Substitutions in a nanobody designed against a Micromonospora peucetia universal stress protein

The starting design was a 124-residue nanobody, set against a strand and a neighboring helix of a universal stress protein family member from Micromonospora peucetia. All structures and outcomes here were computed rather than measured, so the effects on binding may be mistaken.

Target, possibly one domain of the protein: MTVLLGYVPSALGEAALRAVVEQARFRDEPVLVVNTSRGDAYADPRFAQESDLARVVRELTAEGIPHAIRQLMRGRDAAEEITEIVEAEEISLVVIGSRHRR

Starting nanobody: QVQLVESVGGLVQPGDSLRLSCAASGPTVFIGVRAWFRQVPGKEREFVSHISFDGRINYADSVEGRFTISRDSAKRTVYLQMNTLAPEDTAAYYCAAQFWGPLDVRDPSNLDSWGQGTLVTVSS

Numbering runs sequentially along each chain, without an antibody numbering scheme. The binder's CDR1 lay along the target strand running from His67 to Leu72, and CDR3 made a backbone hydrogen bond to His67. Trp100, also in CDR3, covered the target's Pro30, Val31, Leu32, His67 and Ala68. At the helix, Phe53 of CDR2 rested against the target's Glu50, Leu53 and Ala54, while the framework's Ser73 hydrogen-bonded to Glu50. Each variant was built from and compared with the incumbent, the best design up to that point. Substituted residues always belong to the binder.

1. The first substitution was glycine 101 to valine, in CDR3, where the glycine made the backbone hydrogen bond to the target's His67. Predicted affinity was far lower, and the variant could not be placed reliably on the target. A side chain that branches so near the backbone may have crowded this close approach of the two chains.

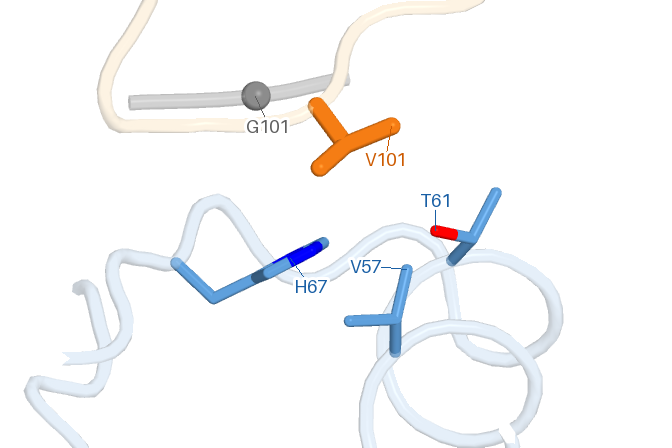
Glycine 101 to valine is laid onto the earlier design's pose near target Val57, Thr61 and His67, with the old side chain gray, the new one orange and target residues blue. Here and below, any dashes link polar atoms that lie close in one sampled model; the text follows the consensus of the predictions, so the two can differ.

2. Aspartate 54, in CDR2, grazed Ala54 and Arg58 of the target helix and was changed to glutamate. Predicted affinity was essentially unchanged, and the incumbent stayed. The longer side chain reached the target's Val57 and kept the negative charge, but the extra reach brought no evident benefit.

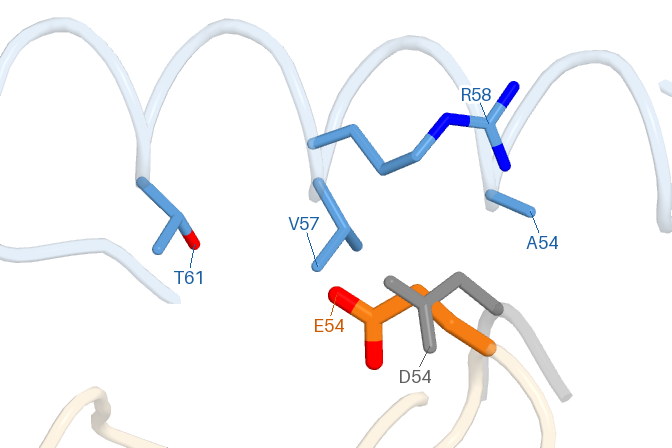
Aspartate 54 to glutamate is shown beside target Ala54, Val57, Arg58 and Thr61.

3. This variant combined phenylalanine 99 to leucine with glycine 101 to histidine. Phe99 had only brushed the target's His67, Ala68 and Ile69, while Gly101 bonded to the His67 backbone. The variant was predicted to bind more weakly. His101 kept that bond and leaned on His67, and Leu99 remained marginal. In CDR1, however, Thr28 lost the target's Arg70 and Leu72, and Phe30 moved from Arg70 to Leu53 and Ile69. Added bulk at 101 may have shifted the binder, though the two effects could not be separated.

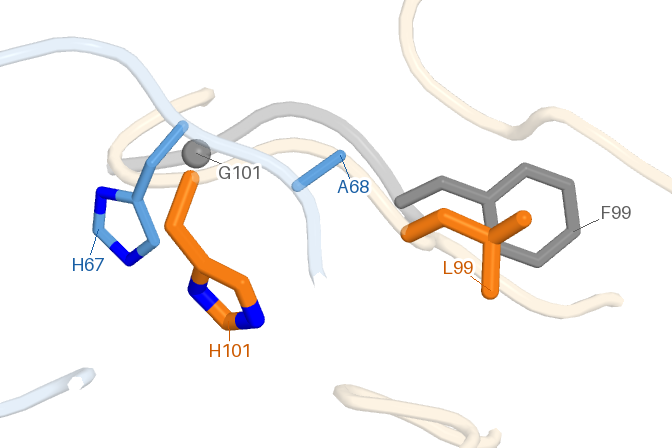
Glycine 101 to histidine and phenylalanine 99 to leucine are shown with target His67 and Ala68.

4. Next came aspartate 54 to tyrosine, again replacing the acid that skimmed the target's Ala54 and Arg58. The calculation strongly disfavored it and gave no trustworthy binding arrangement. Losing a negative charge near Arg58, or fitting a large ring against the helix, could each have been responsible.

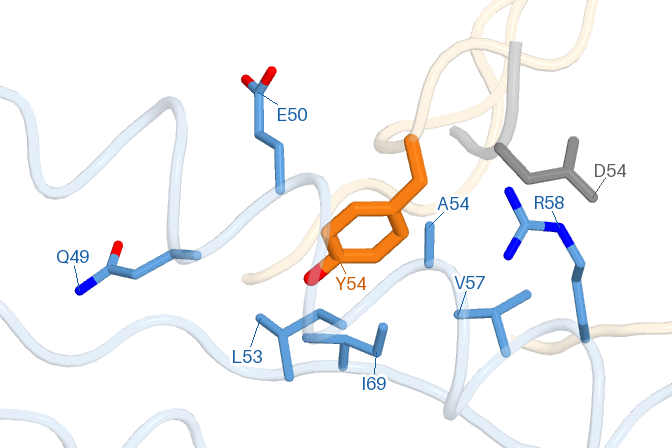
Aspartate 54 to tyrosine is shown with target residues including Leu53, Ala54, Val57 and Arg58.

5. Isoleucine 31 to tyrosine was paired with phenylalanine 99 to methionine. Ile31, in CDR1, sat against the target's Leu53 and Ile69 and hydrogen-bonded to the Ile69 backbone, whereas Phe99 was peripheral. Predicted affinity decreased. Tyr31 held no lasting contact, and Met99 only grazed the target's His67 and Ala68. The binder's Phe53 gained Val57, but its Thr28 lost Leu72. Tyrosine was probably too large for the hydrophobic spot between helix and strand, although methionine may have contributed.

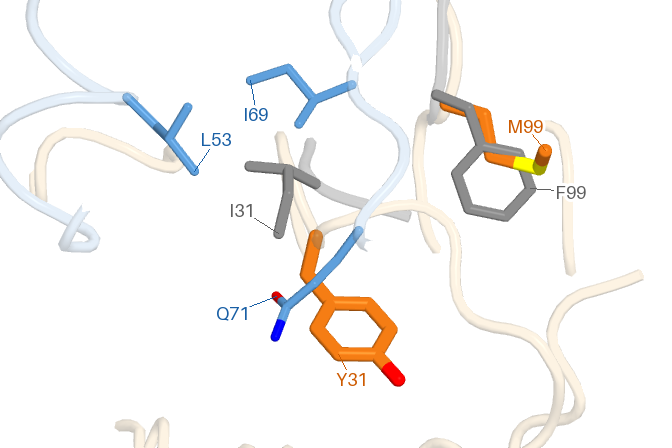
Isoleucine 31 to tyrosine and phenylalanine 99 to methionine are shown with target Leu53, Ile69 and Gln71.

6. Valine 29 to isoleucine altered a CDR1 residue that lay against the target's Gln71 and Met73 and bonded to the Gln71 backbone. The calculation had no real preference, so valine was retained. Isoleucine made the same contacts, suggesting that either branched hydrophobic residue suited this end of the strand.

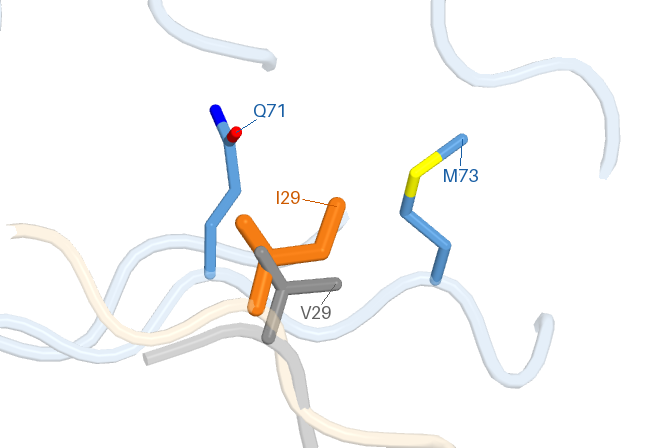
Valine 29 to isoleucine is shown next to target Gln71 and Met73.

7. Two CDR3 substitutions came together: phenylalanine 99 to leucine and proline 102 to glycine. Phe99 lightly touched the target strand, and Pro102 rested on the target's Thr61. The pair was predicted to weaken binding greatly, and no dependable pose emerged. Proline restricts a backbone while glycine frees it, so the loop may have lost its shape beside the His67 bond. The leucine's share was unresolved.

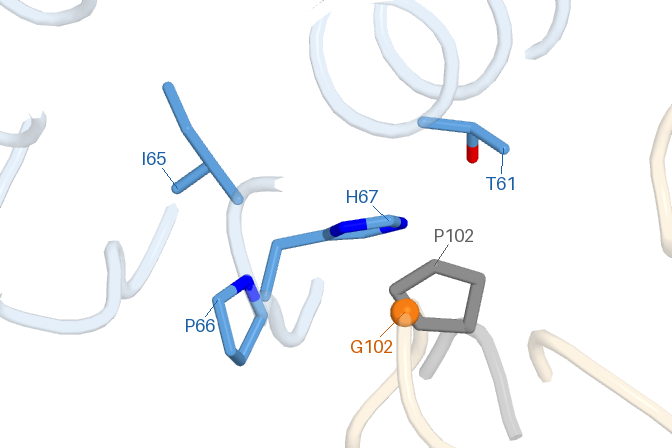
Proline 102 to glycine is shown with target Thr61, Ile65, Pro66 and His67.

8. Leucine 111, a CDR3 residue with no persistent target contact, was changed to phenylalanine. This variant was predicted to bind more tightly and became the incumbent. Phe111 also stayed clear of the target, so the contacts did not explain the gain. One possibility is that the ring supported CDR3 from within the nanobody.

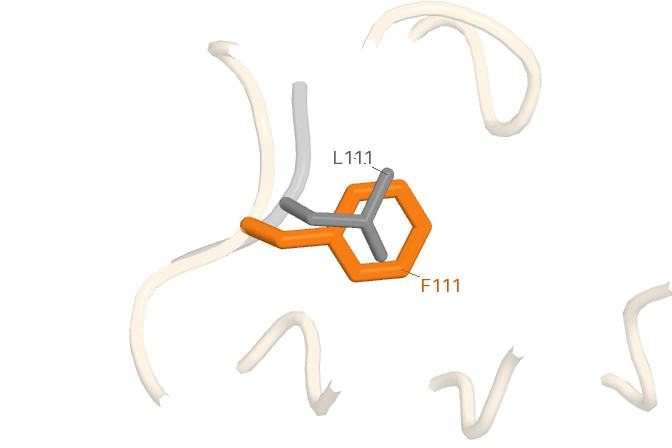
Leucine 111 to phenylalanine is shown with no target residue close enough to draw.

9. Phenylalanine 30 to threonine was tried with leucine 103 to tyrosine. Phe30, in CDR1, lay against the target's Arg70, and Leu103, in CDR3, had no regular partner. Predicted affinity stayed about level, and neither substitution was kept. Thr30 just reached the target's Ile69, and Tyr103 just reached Pro66. The ring at 30 seemed dispensable, unless opposing effects had cancelled.

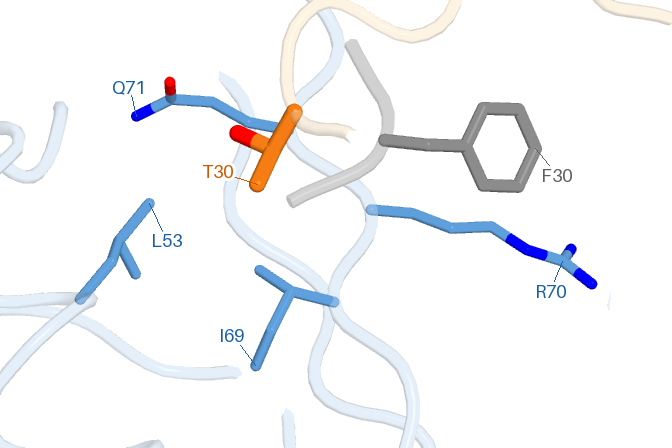
Phenylalanine 30 to threonine is shown near target Leu53, Ile69, Arg70 and Gln71.

10. This variant carried phenylalanine 53 to tyrosine and glycine 101 to asparagine. Phe53 covered the target's Glu50, Leu53 and Ala54, and Gly101 bonded to His67. Predicted affinity was lower. Tyr53 kept Ala54 and gained Val57 but left Glu50 and Leu53. Asn101 preserved the backbone bond and pressed against His67, and the binder's Pro102 picked up Pro66. CDR1 rearranged as it had with histidine at 101: Thr28 lost Arg70 and Leu72, and Phe30 traded Arg70 for Leu53 and Ile69. That repetition hinted at crowding at 101, without clearing the tyrosine.

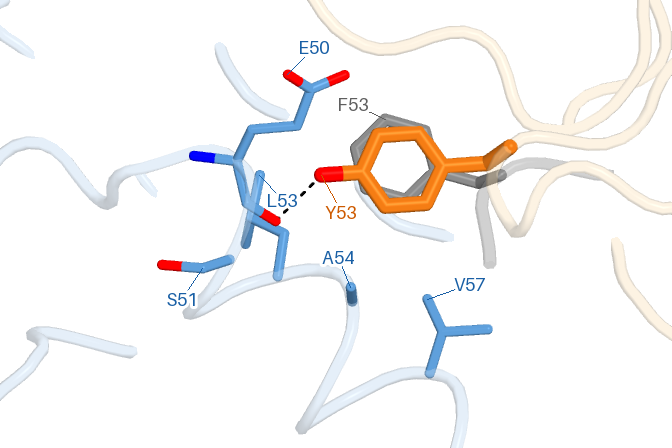
Phenylalanine 53 to tyrosine is shown against target Glu50, Leu53, Ala54 and Val57.

11. Threonine 28, which touched the target's Arg70 and Leu72 from CDR1, was changed to glutamate. Predicted affinity increased, making this the new incumbent. Glu28 formed a salt bridge with Arg70 and still lay against Leu72. The binder's Phe99 settled onto Ala68 and Arg70, while Phe30 left Arg70 and Ile31 lost its backbone bond to Ile69. Pairing an acid with the arginine apparently outweighed those losses.

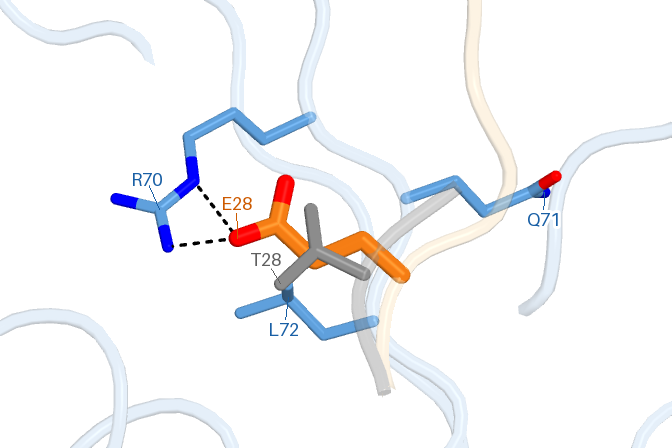
Threonine 28 to glutamate is shown with target Arg70, Gln71 and Leu72.

12. Isoleucine 31 to leucine changed the shape, but not the size, of the side chain contacting the target's Leu53 and Ile69. The calculation disfavored it. Leu31 touched Ile69 and restored the backbone bond there, yet no longer reached Leu53. Spanning helix and strand with the side chain seemed to matter more than that hydrogen bond.

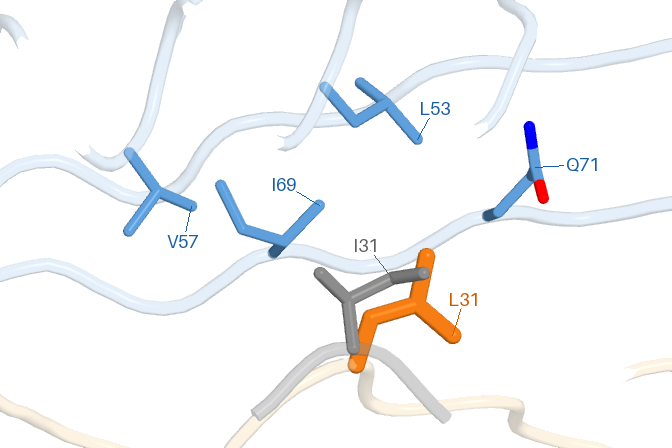
Isoleucine 31 to leucine is shown among target Leu53, Val57, Ile69 and Gln71.

13. Glutamate 28 to leucine was combined with proline 102 to valine. Glu28 held the salt bridge to the target's Arg70 and touched Leu72, and Pro102 sat against Thr61. The variant was predicted to bind much more weakly, with its placement left uncertain. It gave up both a charge pair and a backbone constraint, and either loss might have been enough.

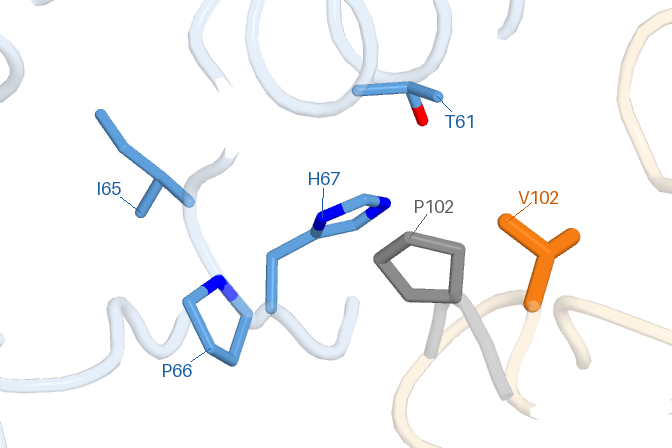
Proline 102 to valine is laid onto the earlier design's pose near target Thr61, Ile65, Pro66 and His67.

14. Aspartate 54, by now resting against the target's Arg58, was changed to asparagine. Predicted affinity decreased sharply, and no credible pose was found. Asparagine is nearly the same size as aspartate but uncharged. Since glutamate had been tolerated and tyrosine had not, negative charge near Arg58 was the likeliest requirement, even though no salt bridge was seen there.

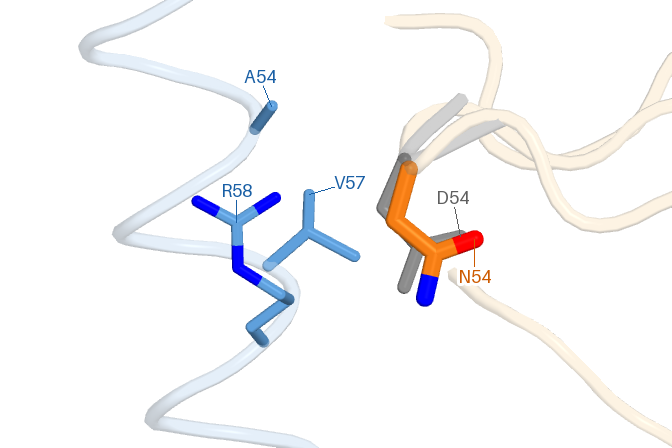
Aspartate 54 to asparagine is laid onto the earlier design's pose beside target Ala54, Val57 and Arg58.

15. Phenylalanine 99 to serine removed a ring that now lay against the target's Ala68, Ile69 and Arg70. Predicted affinity hardly moved, and the incumbent stood. Ser99 only skimmed His67, Ala68 and Ile69, while the binder's Trp100 gained Pro66. The ring evidently added little, which suggested that the earlier losses involving position 99 owed more to the accompanying substitutions.

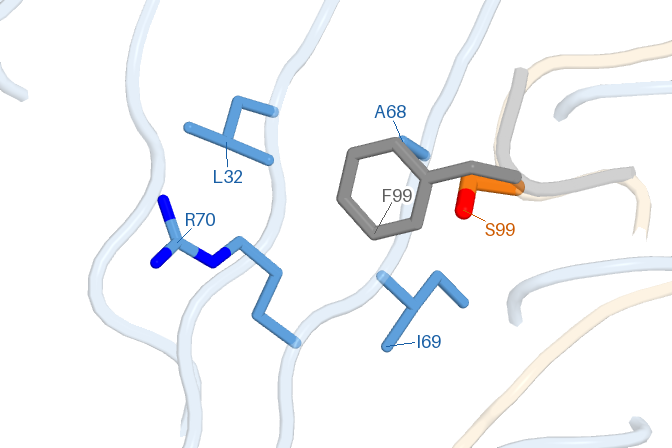
Phenylalanine 99 to serine is shown with target Leu32, Ala68, Ile69 and Arg70.

16. Isoleucine 57 to threonine was made together with glycine 101 to serine. Ile57, in CDR2, had no stable target contact, and Gly101 supplied the backbone bond to the target's His67. The pair was predicted to strengthen binding, and both passed into the new incumbent. Thr57 remained off the interface. Ser101 kept the bond and added contact with His67, and the binder's Trp100 extended to Pro66. Serine may have been small enough to fit without crowding, but neither substitution was tested alone.

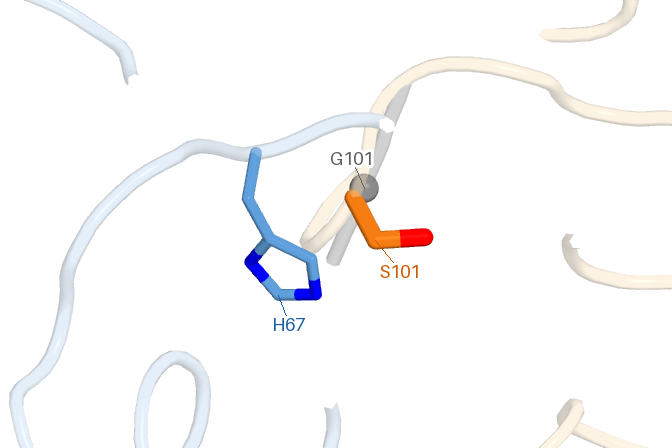
Glycine 101 to serine is shown next to target His67.

17. Serine 101, bonded to and nestled against the target's His67, was changed to asparagine. Predicted affinity was much lower. Asn101 kept both interactions, but the binder's Phe53 lost the target's Val57 and its Phe99 lost Leu32. As with the other larger residues tried here, the likely trouble was limited room, with the disturbance appearing elsewhere in the interface.

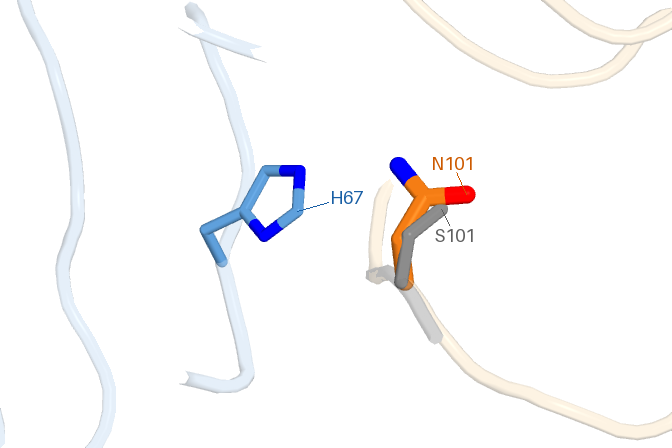
Serine 101 to asparagine is shown next to target His67.

18. Leucine 103 to tyrosine was tried alone, replacing a residue that still had no consistent target contact. The calculation disfavored it heavily. Tyr103 merely brushed the target's Pro66, which did not explain the drop. The same substitution had been part of a neutral pair in variant 9, so its effect may have depended on the surrounding sequence.

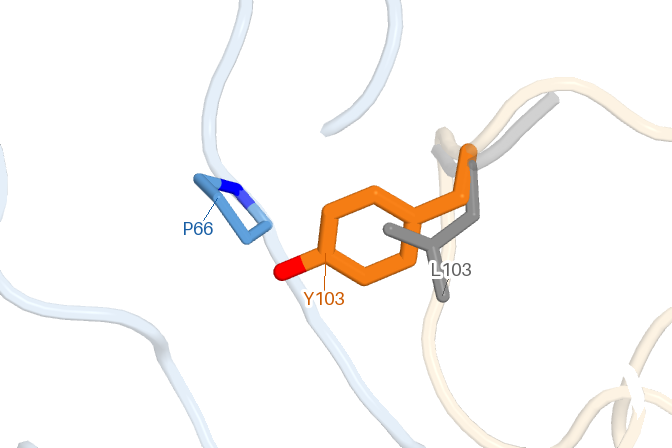
Leucine 103 to tyrosine is shown near target Pro66.

The best design overall was variant 16, carrying threonine 28 to glutamate, isoleucine 57 to threonine, glycine 101 to serine and leucine 111 to phenylalanine. It was predicted to bind far more tightly than the starting design, and its interface was modelled with confidence.

Final nanobody: QVQLVESVGGLVQPGDSLRLSCAASGPEVFIGVRAWFRQVPGKEREFVSHISFDGRTNYADSVEGRFTISRDSAKRTVYLQMNTLAPEDTAAYYCAAQFWSPLDVRDPSNFDSWGQGTLVTVSS

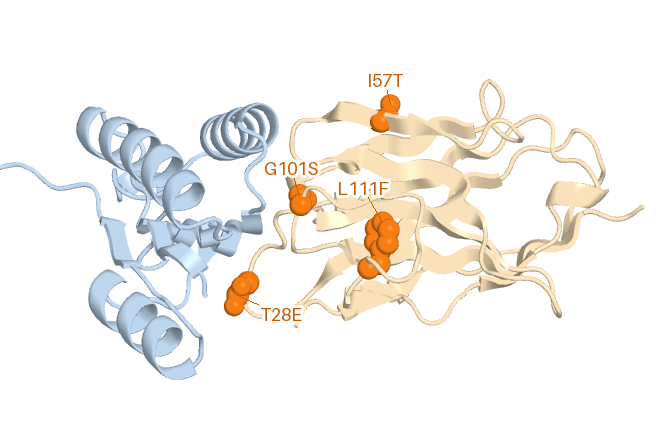
The whole final complex is shown with the target pale blue, the binder pale orange and the side chains that differ from the start as orange spheres.

Against this target, the predictions favored a binder that covered both strand and helix and complemented their charges. That meant glutamate at binder position 28 for the target's Arg70, an acid at 54 near Arg58, and isoleucine at 31 to bridge Leu53 and Ile69. In the final model, the framework's Arg71 also formed a salt bridge with the target's Glu50, and Ser73 hydrogen-bonded to it. The binder's Phe53 lay along the helix, and Trp100 covered the target's Pro30 to Leu32 and Pro66 to Ala68. Arg71, Ser73 and Trp100 were never varied, and Phe53 only in a pair, so the case for them rested mainly on their contacts.

In CDR3, the predictions favored serine or glycine at 101 for the backbone bond to His67, and phenylalanine at 111, away from the interface. Keeping Pro102 looked prudent, although it was only replaced in pairs. Positions 29 and 99, and perhaps 30, allowed some freedom. The calculation argued against uncharged residues at 54, anything larger than serine at 101, leucine or probably tyrosine at 31, and tyrosine at 103 in the final sequence.